# Shaping a minibinder against a bacterial conserved domain protein

A tryptophan sits in a loop of the target, side by side with a phenylalanine, and gives this site its most distinctive feature. The target is a bacterial protein known as a conserved domain protein, possibly just one domain of it, and the binder is a 72-residue helical minibinder. All structures and binding effects here come from computation, not measurement.

Target sequence: MVRRGSEMPFLRLMGCYCERFSPPRLRQSSTNCSGGVHMMVKKPLFPKRIRKIAGGFAFIEHRFLRKGFWESLSHIELLLYIFLVVVSDKNGLSYYGYDKIRRILRVNADQYINARNRLLAKDLIGFDGRVFQVLSLPDRPVIVKPVKEVRNGGWFSLGETVQEIIREKGRGINPNS

Starting binder: GSSADEEALRALLEEARRHLLEAARRGEKDFLTDERIDSFNRRMDQLGMSPENRIRFWNVVEIMRMYYDELQ

Folding the sequences together gives this model.
Amino acid sequence: MVRRGSEMPFLRLMGCYCERFSPPRLRQSSTNCSGGVHMMVKKPLFPKRIRKIAGGFAFIEHRFLRKGFWESLSHIELLLYIFLVVVSDKNGLSYYGYDKIRRILRVNADQYINARNRLLAKDLIGFDGRVFQVLSLPDRPVIVKPVKEVRNGGWFSLGETVQEIIREKGRGINPNS
Amino acid sequence: GSSADEEALRALLEEARRHLLEAARRGEKDFLTDERIDSFNRRMDQLGMSPENRIRFWNVVEIMRMYYDELQ
Repeated sequence: MVRRGSEMPFLRLMGCYCERFSPPRLRQSSTNCSGGVHMMVKKPLFPKRIRKIAGGFAFIEHRFLRKGFWESLSHIELLLYIFLVVVSDKNGLSYYGYDKIRRILRVNADQYINARNRLLAKDLIGFDGRVFQVLSLPDRPVIVKPVKEVRNGGWFSLGETVQEIIREKGRGINPNS
Repeated sequence: GSSADEEALRALLEEARRHLLEAARRGEKDFLTDERIDSFNRRMDQLGMSPENRIRFWNVVEIMRMYYDELQ
């Protein structure tokens, strides 16, 4: 049995959903579900201040909250995600370097790397070393394990690499602490 | 990651390190050109590298960038 044809469109349900939250006697004809009492229509608090798109814009789908994506992210992951959404083009692309991102978001290197890794693992963004892409949302939030670090994997040492940079440059700059 | 996947990660990181040290010796501002980035991505695609190891690769390379930039 194929399930995709068995559900009615939301518009038909919305036309009758007031009856689920009110007695069901008003299914067929009324836009007002409360028997002759008109539901209050909410007016803008500031009718002359309704937002218009004046230039470029970005978007976040309502399902980002409703489907649990928002709650699946840490504060820094949300901050990075929202930033990437805001700066992306129509295809979701942006190319901010790590230095500018850290400065704008006021996060340190470890915070940035961890947030980027988790967004990548959660299938919310792509990154190719230069370009970010904000992706279409998966059906559900992805549950991830931490990405395993490479540092000190026996054959590779970042500490030794830093010392070699210093030797090649001949400047005597100390490694970060 | 499979054993082949880990070995590919190791090889790519060693290549990135060689580029870094060459750039340091020549006094270049950046050790990664757009062409080198594209090359790394194409090779990871051809090798079928796992998403996890692609993330690990760029993590280490980004840390290399940070150290390189600071030491300039």

The binder's first helix lies along target Trp155, Phe156 and Ile165, and its second meets the loop from Asp128 to Arg130. The third makes the broadest contact, reaching Tyr98, Ile113, Arg116, Leu120 and Val147. Residues numbered 72 or below are the binder's, and higher numbers are the target's. Each mutant is compared with the current lead, initially the starting binder.

## 1. I55W

If I55W is applied to the binder, predicted binding goes down. Ile55, on the third helix, rests against target Leu120 and Val147. Tryptophan keeps Leu120 but trades Val147 for Ala121, so the broad ring probably cannot settle where the compact side chain does. Ile55 stays.

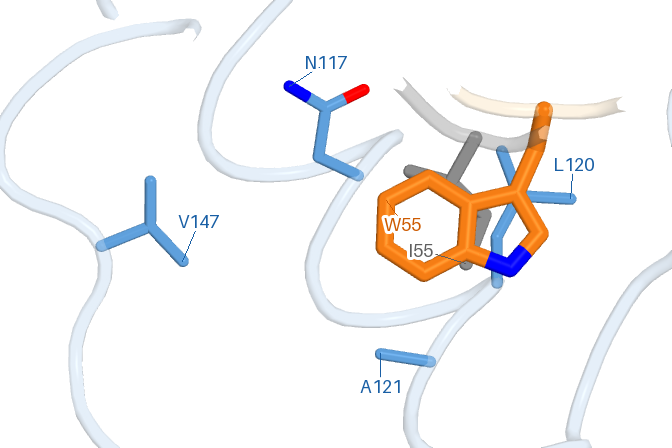
I55W beside target Asn117, Leu120, Ala121 and Val147, with the old side chain gray, the new one orange and target residues blue. Only one of the repeated predictions is pictured each time, with dashes for its possible hydrogen bonds; the description keeps to bonds found in a majority of the models.

## 2. L13M + L21F + L71F

With L13M + L21F + L71F, the binder appears in the model to bind far less tightly. On the first helix, Met13 keeps Trp155 but loses Val150 and Phe156, while Phe21 keeps Ile165 but loses Glu164. At the end of the third, Phe71 holds Ile166 and lets go of Ile165. Arg17, Val60 and Glu62 also shed contacts. Longer or bulkier side chains seem to fit less well, though no single mutation can be blamed. All three are dropped.

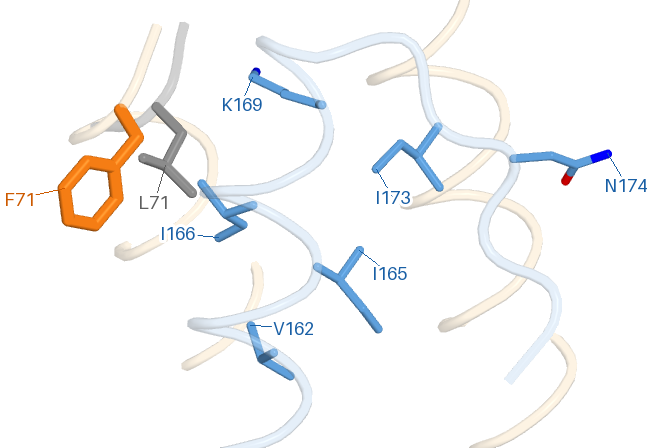
L71F among target Val162, Ile165, Ile166 and Lys169.

## 3. E14I

If E14I is engineered into this binder, the target is predicted to find it a tighter partner. Glu14, on the first helix, only grazes Trp155 and Phe156, and isoleucine makes no lasting contact at all. Elsewhere, Ile37 loses touch with Arg130. The contacts do not explain the gain, although removing a charge beside an aromatic patch may help. This mutant becomes the current lead.

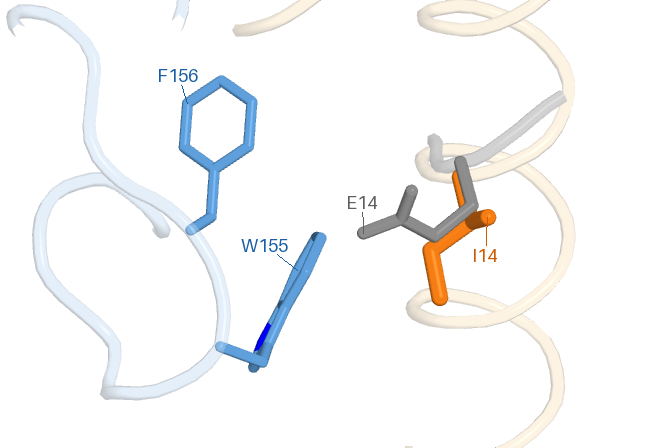
E14I near target Trp155 and Phe156.

## 4. I63L

If this binder is edited by I63L, it is expected to bind less strongly. Ile63, midway along the third helix, touches Leu158. Leucine keeps that contact and adds Ile113, while Ile37 regains Arg130 and Tyr68 reaches Ile165. The added contacts leave the decline unexplained, and the current lead is unchanged.

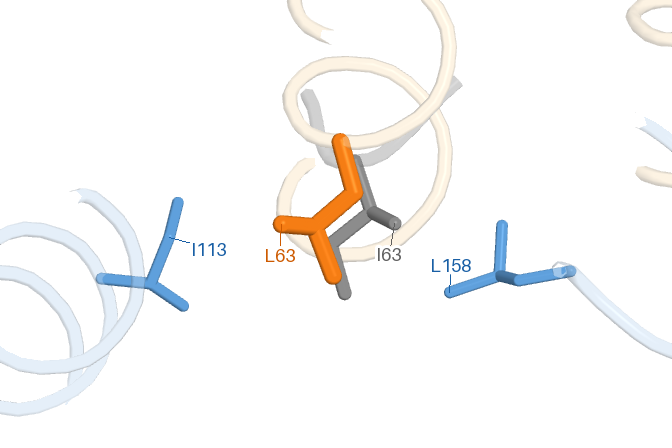
I63L with target Ile113 and Leu158.

## 5. I55D

Introduce I55D and what you get is a large decline in predicted binding. The mutant has no reliable placement on the target, so its contacts cannot be read. Aspartate would put a charge against Leu120 and Val147, nonpolar residues that cannot compensate it for lost water, which is the likely problem. Ile55 is retained.

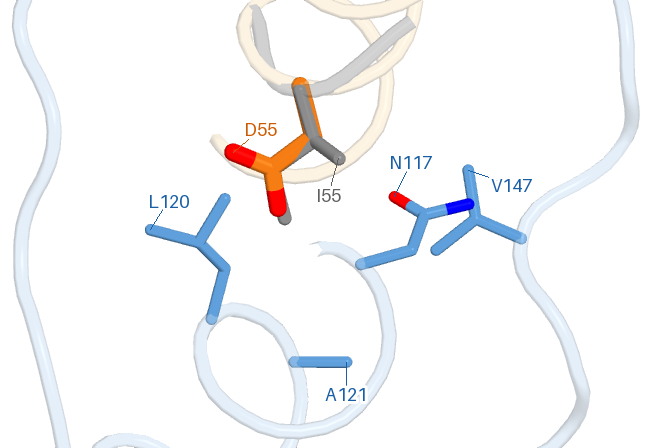
I55D laid onto the current lead's pose, near target Asn117, Leu120, Ala121 and Val147.

## 6. I37V

If I37V is applied, computed binding falls. Ile37, on the second helix, lies against Gly129 in the target loop, and valine does the same. The contacts offer no explanation, though losing a methyl group could loosen the fit against this stretch of backbone. The mutation is discarded.

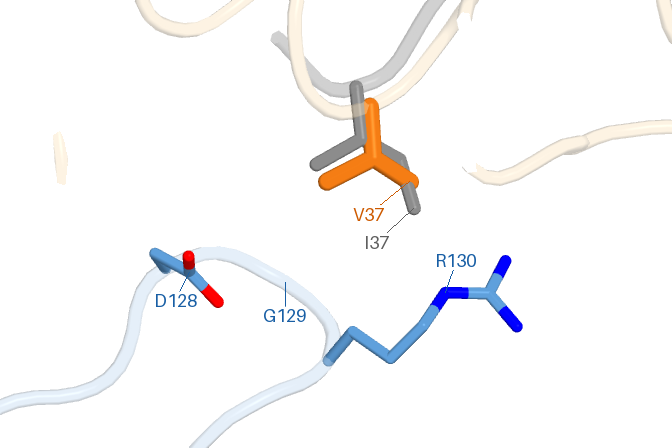
I37V beside target Asp128, Gly129 and Arg130.

## 7. I55L

With I55L, the modelled binder holds the target much less tightly. Leucine keeps Leu120 but misses Val147. Next door, Arg56 loses Val147 and Lys148, including its hydrogen bond to the Lys148 backbone. New contacts from Leu9 to Trp155 and Ile37 to Arg130 do not make up for it.

Leucine is as large and as greasy as isoleucine, so shape seems to matter. Like tryptophan, it lacks the branch close to the backbone that may let isoleucine reach the Val147 loop. Ile55 remains.

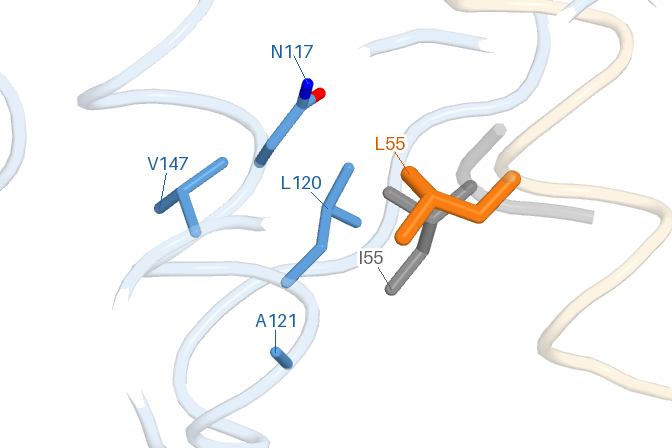
I55L among target Asn117, Leu120, Ala121 and Val147.

## 8. L71N

If L71N is engineered in, the target should find the binder a looser partner, according to the prediction. Leu71 nestles against Ile165 and Ile166, whereas asparagine merely brushes Val162 and Ile166. Ile37 regains Arg130, but a polar amide is probably a poor cover for this aliphatic face of the target helix. The current lead keeps Leu71.

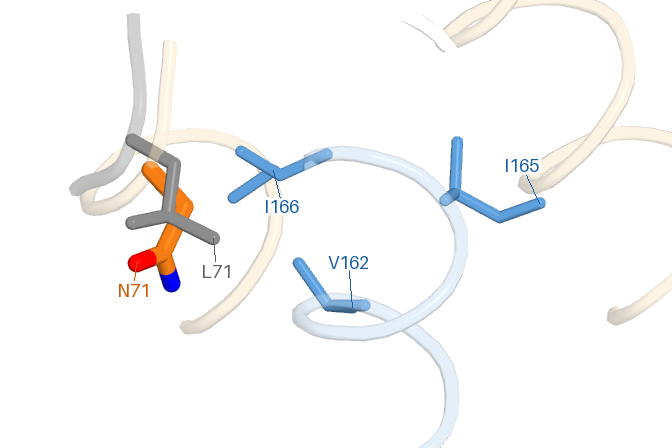
L71N facing target Val162, Ile165 and Ile166.

## 9. L9V

Edited by L9V, the binder is predicted to bind far less strongly. Leu9, early in the first helix, only skims Val150, and valine touches Trp155 instead. More telling are the losses further away: Ile55 and Arg56 both leave Val147, and the hydrogen bond from Arg56 to the Lys148 backbone disappears. As with I55L, a contact between position 9 and Trp155 accompanies a weaker hold on that loop, suggesting a shift in how the loop meets the binder. Leu9 stays.

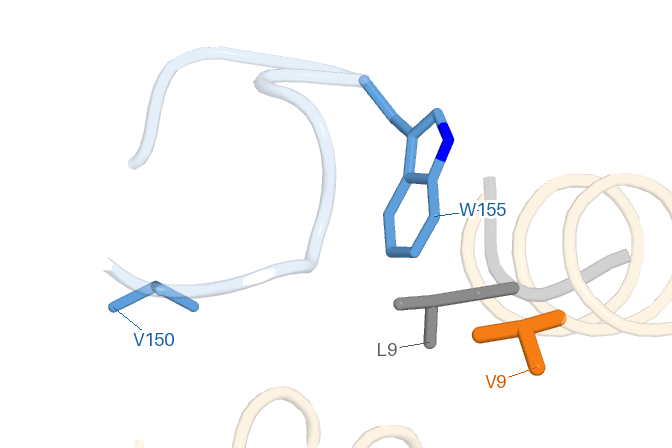
L9V near target Val150 and Trp155.

## 10. I14V

Introduce I14V and you get essentially no shift in predicted binding. Valine touches Trp155, where isoleucine has no persistent partner, yet the contact brings no clear benefit. Either branched, uncharged residue seems acceptable at this edge of the interface. The current lead keeps Ile14.

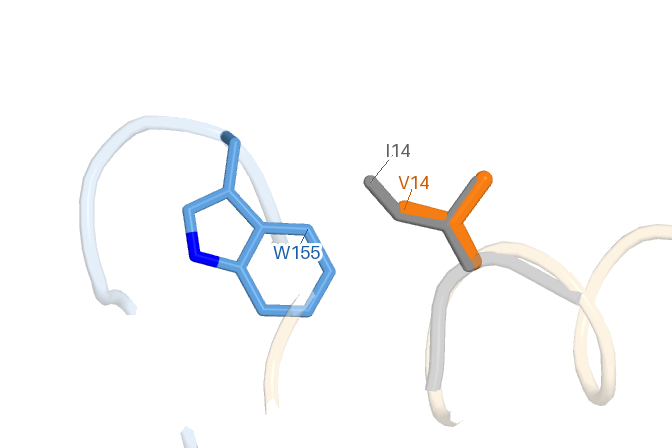
I14V next to target Trp155.

## 11. E62M

If E62M is applied to the binder, predicted binding drops sharply. Glu62, on the third helix, lies against Tyr98 and Ile113 and forms a salt bridge with Arg116. The mutant cannot be positioned with any certainty. Methionine has similar reach but no charge, so leaving Arg116 without its acidic partner is the probable cost. Glu62 is kept.

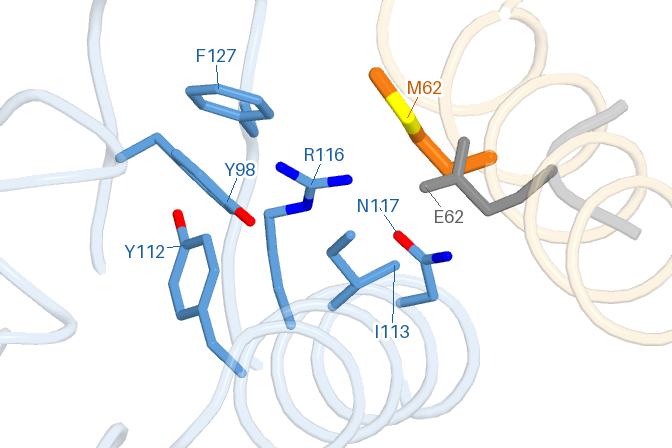
E62M surrounded by target Tyr98, Tyr112, Ile113 and Arg116.

## 12. M66F

With M66F, the binder appears, by computation, to bind much less tightly. Met66, a helical turn beyond Glu62, fits among Tyr98, Ala109, Tyr112 and Ile113. The phenylalanine mutant yields no trustworthy complex. Presumably a flexible methionine can thread into this pocket where a rigid ring cannot. Met66 is retained.

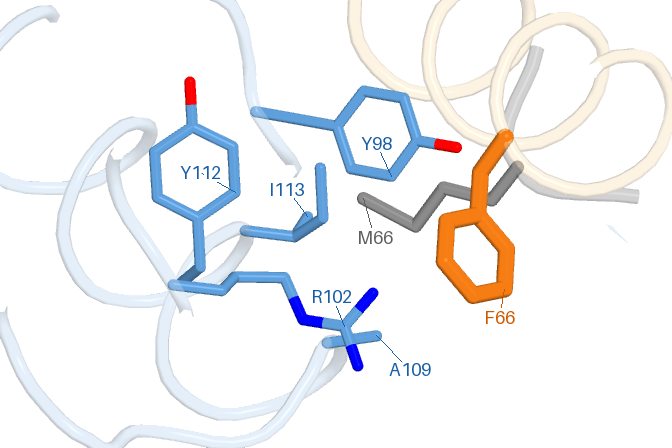
M66F laid onto the current lead's pose, among target Tyr98, Ala109, Tyr112 and Ile113.

## 13. L13V + R36Q + I63L

If L13V + R36Q + I63L is engineered into this binder, the target is expected to find it a tighter partner. Val13 keeps Trp155 and swaps Val150 for Phe156, so it meets both aromatics. Position 36, on the second helix, has no regular contact before or after. Leu63 keeps Leu158 and adds Arg151. Elsewhere, Ile37 regains Arg130 and Met66 loses Tyr112.

I63L alone lowered predicted binding in the same background, so the gain depends on at least one companion mutation, but we cannot say which. All three enter the current lead.

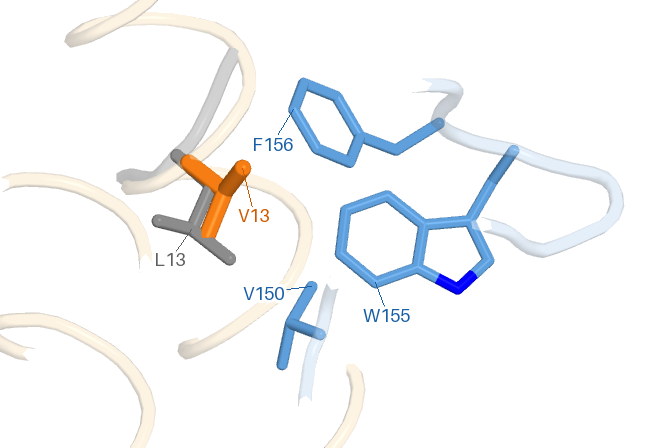
L13V with target Val150, Trp155 and Phe156.

## 14. Y67A

If this binder is edited by Y67A, it is predicted to bind more strongly. Tyr67, on the third helix, presses against Leu158 and Val162, while alanine only lightly touches these and Ile165. Leu71 now reaches Val162 and Arg25 forms a salt bridge with Glu168, although Arg17 loses Phe156 and Thr161. Removing the ring may let this target helix settle more comfortably against the binder. Y67A is carried forward.

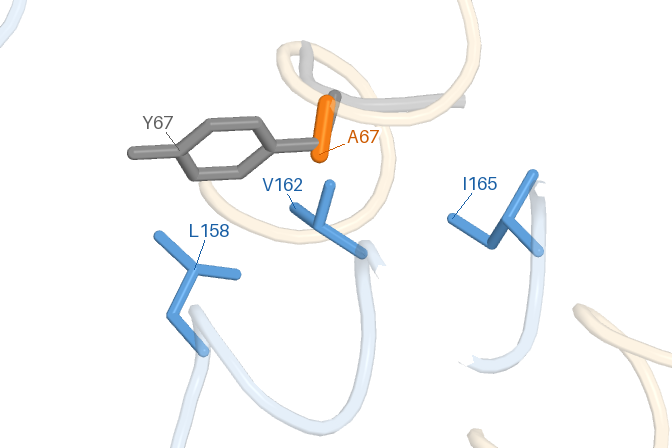
Y67A opposite target Leu158, Val162 and Ile165.

## 15. D34E + N41L + W58I

Introduce D34E + N41L + W58I and the result is a steep decline in predicted binding, with no dependable binding arrangement. In the current lead, Asp34 forms a salt bridge with Arg130, Asn41 hydrogen-bonds to the Asp128 backbone, and Trp58 covers Phe127, Asp128 and Gly129. The mutations lengthen the acid, remove the amide and shrink the ring, all against one target segment. Any of these could be responsible, and none is kept.

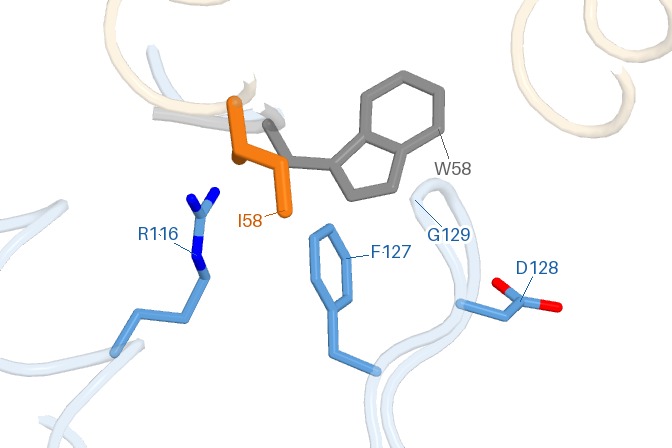
W58I beside target Arg116, Phe127, Asp128 and Gly129.

## What the target wants

The best design is mutant 14, carrying L13V + E14I + R36Q + I63L + Y67A. Its predicted binding is far better than the starting binder's, and its interface is modelled with confidence.

Final binder: GSSADEEALRALVIEARRHLLEAARRGEKDFLTDEQIDSFNRRMDQLGMSPENRIRFWNVVELMRMAYDELQ

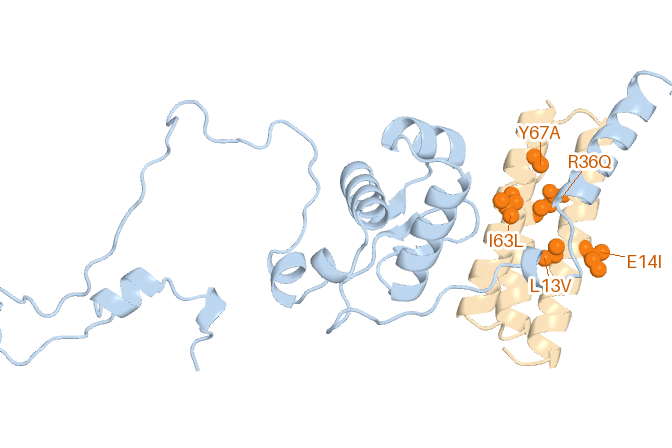
The final complex, with the target pale blue, the binder pale orange and the side chains that differ from the start as orange spheres.

The predictions favor a closely fitted third helix. They want isoleucine at 55 against Leu120 and Val147, an acid at 62 for Arg116, flexible methionine at 66 beside Tyr98 and Ile113, and leucine at 71 against Ile165 and Ile166. Arg56 should keep its hydrogen bond to the Lys148 backbone, which appears to depend on both Ile55 and Leu9.

At the Phe127 to Arg130 segment, they favor keeping Ile37 and the combination of Asp34, Asn41 and Trp58, whose members were only changed together. Near Trp155 and Phe156, isoleucine or valine suits position 14, while Val13 is supported only as part of a set with Gln36 and Leu63. Opposite Leu158 and Val162, small alanine is preferred to tyrosine at 67.

The changes to avoid, on these predictions, are aromatic bulk at 55 or 66, polar side chains at 55 or 71, and loss of the charge at 62. Even conservative swaps at 9, 37 and 55 are disfavored, so this target seems to care about the shape of a side chain as well as its chemistry.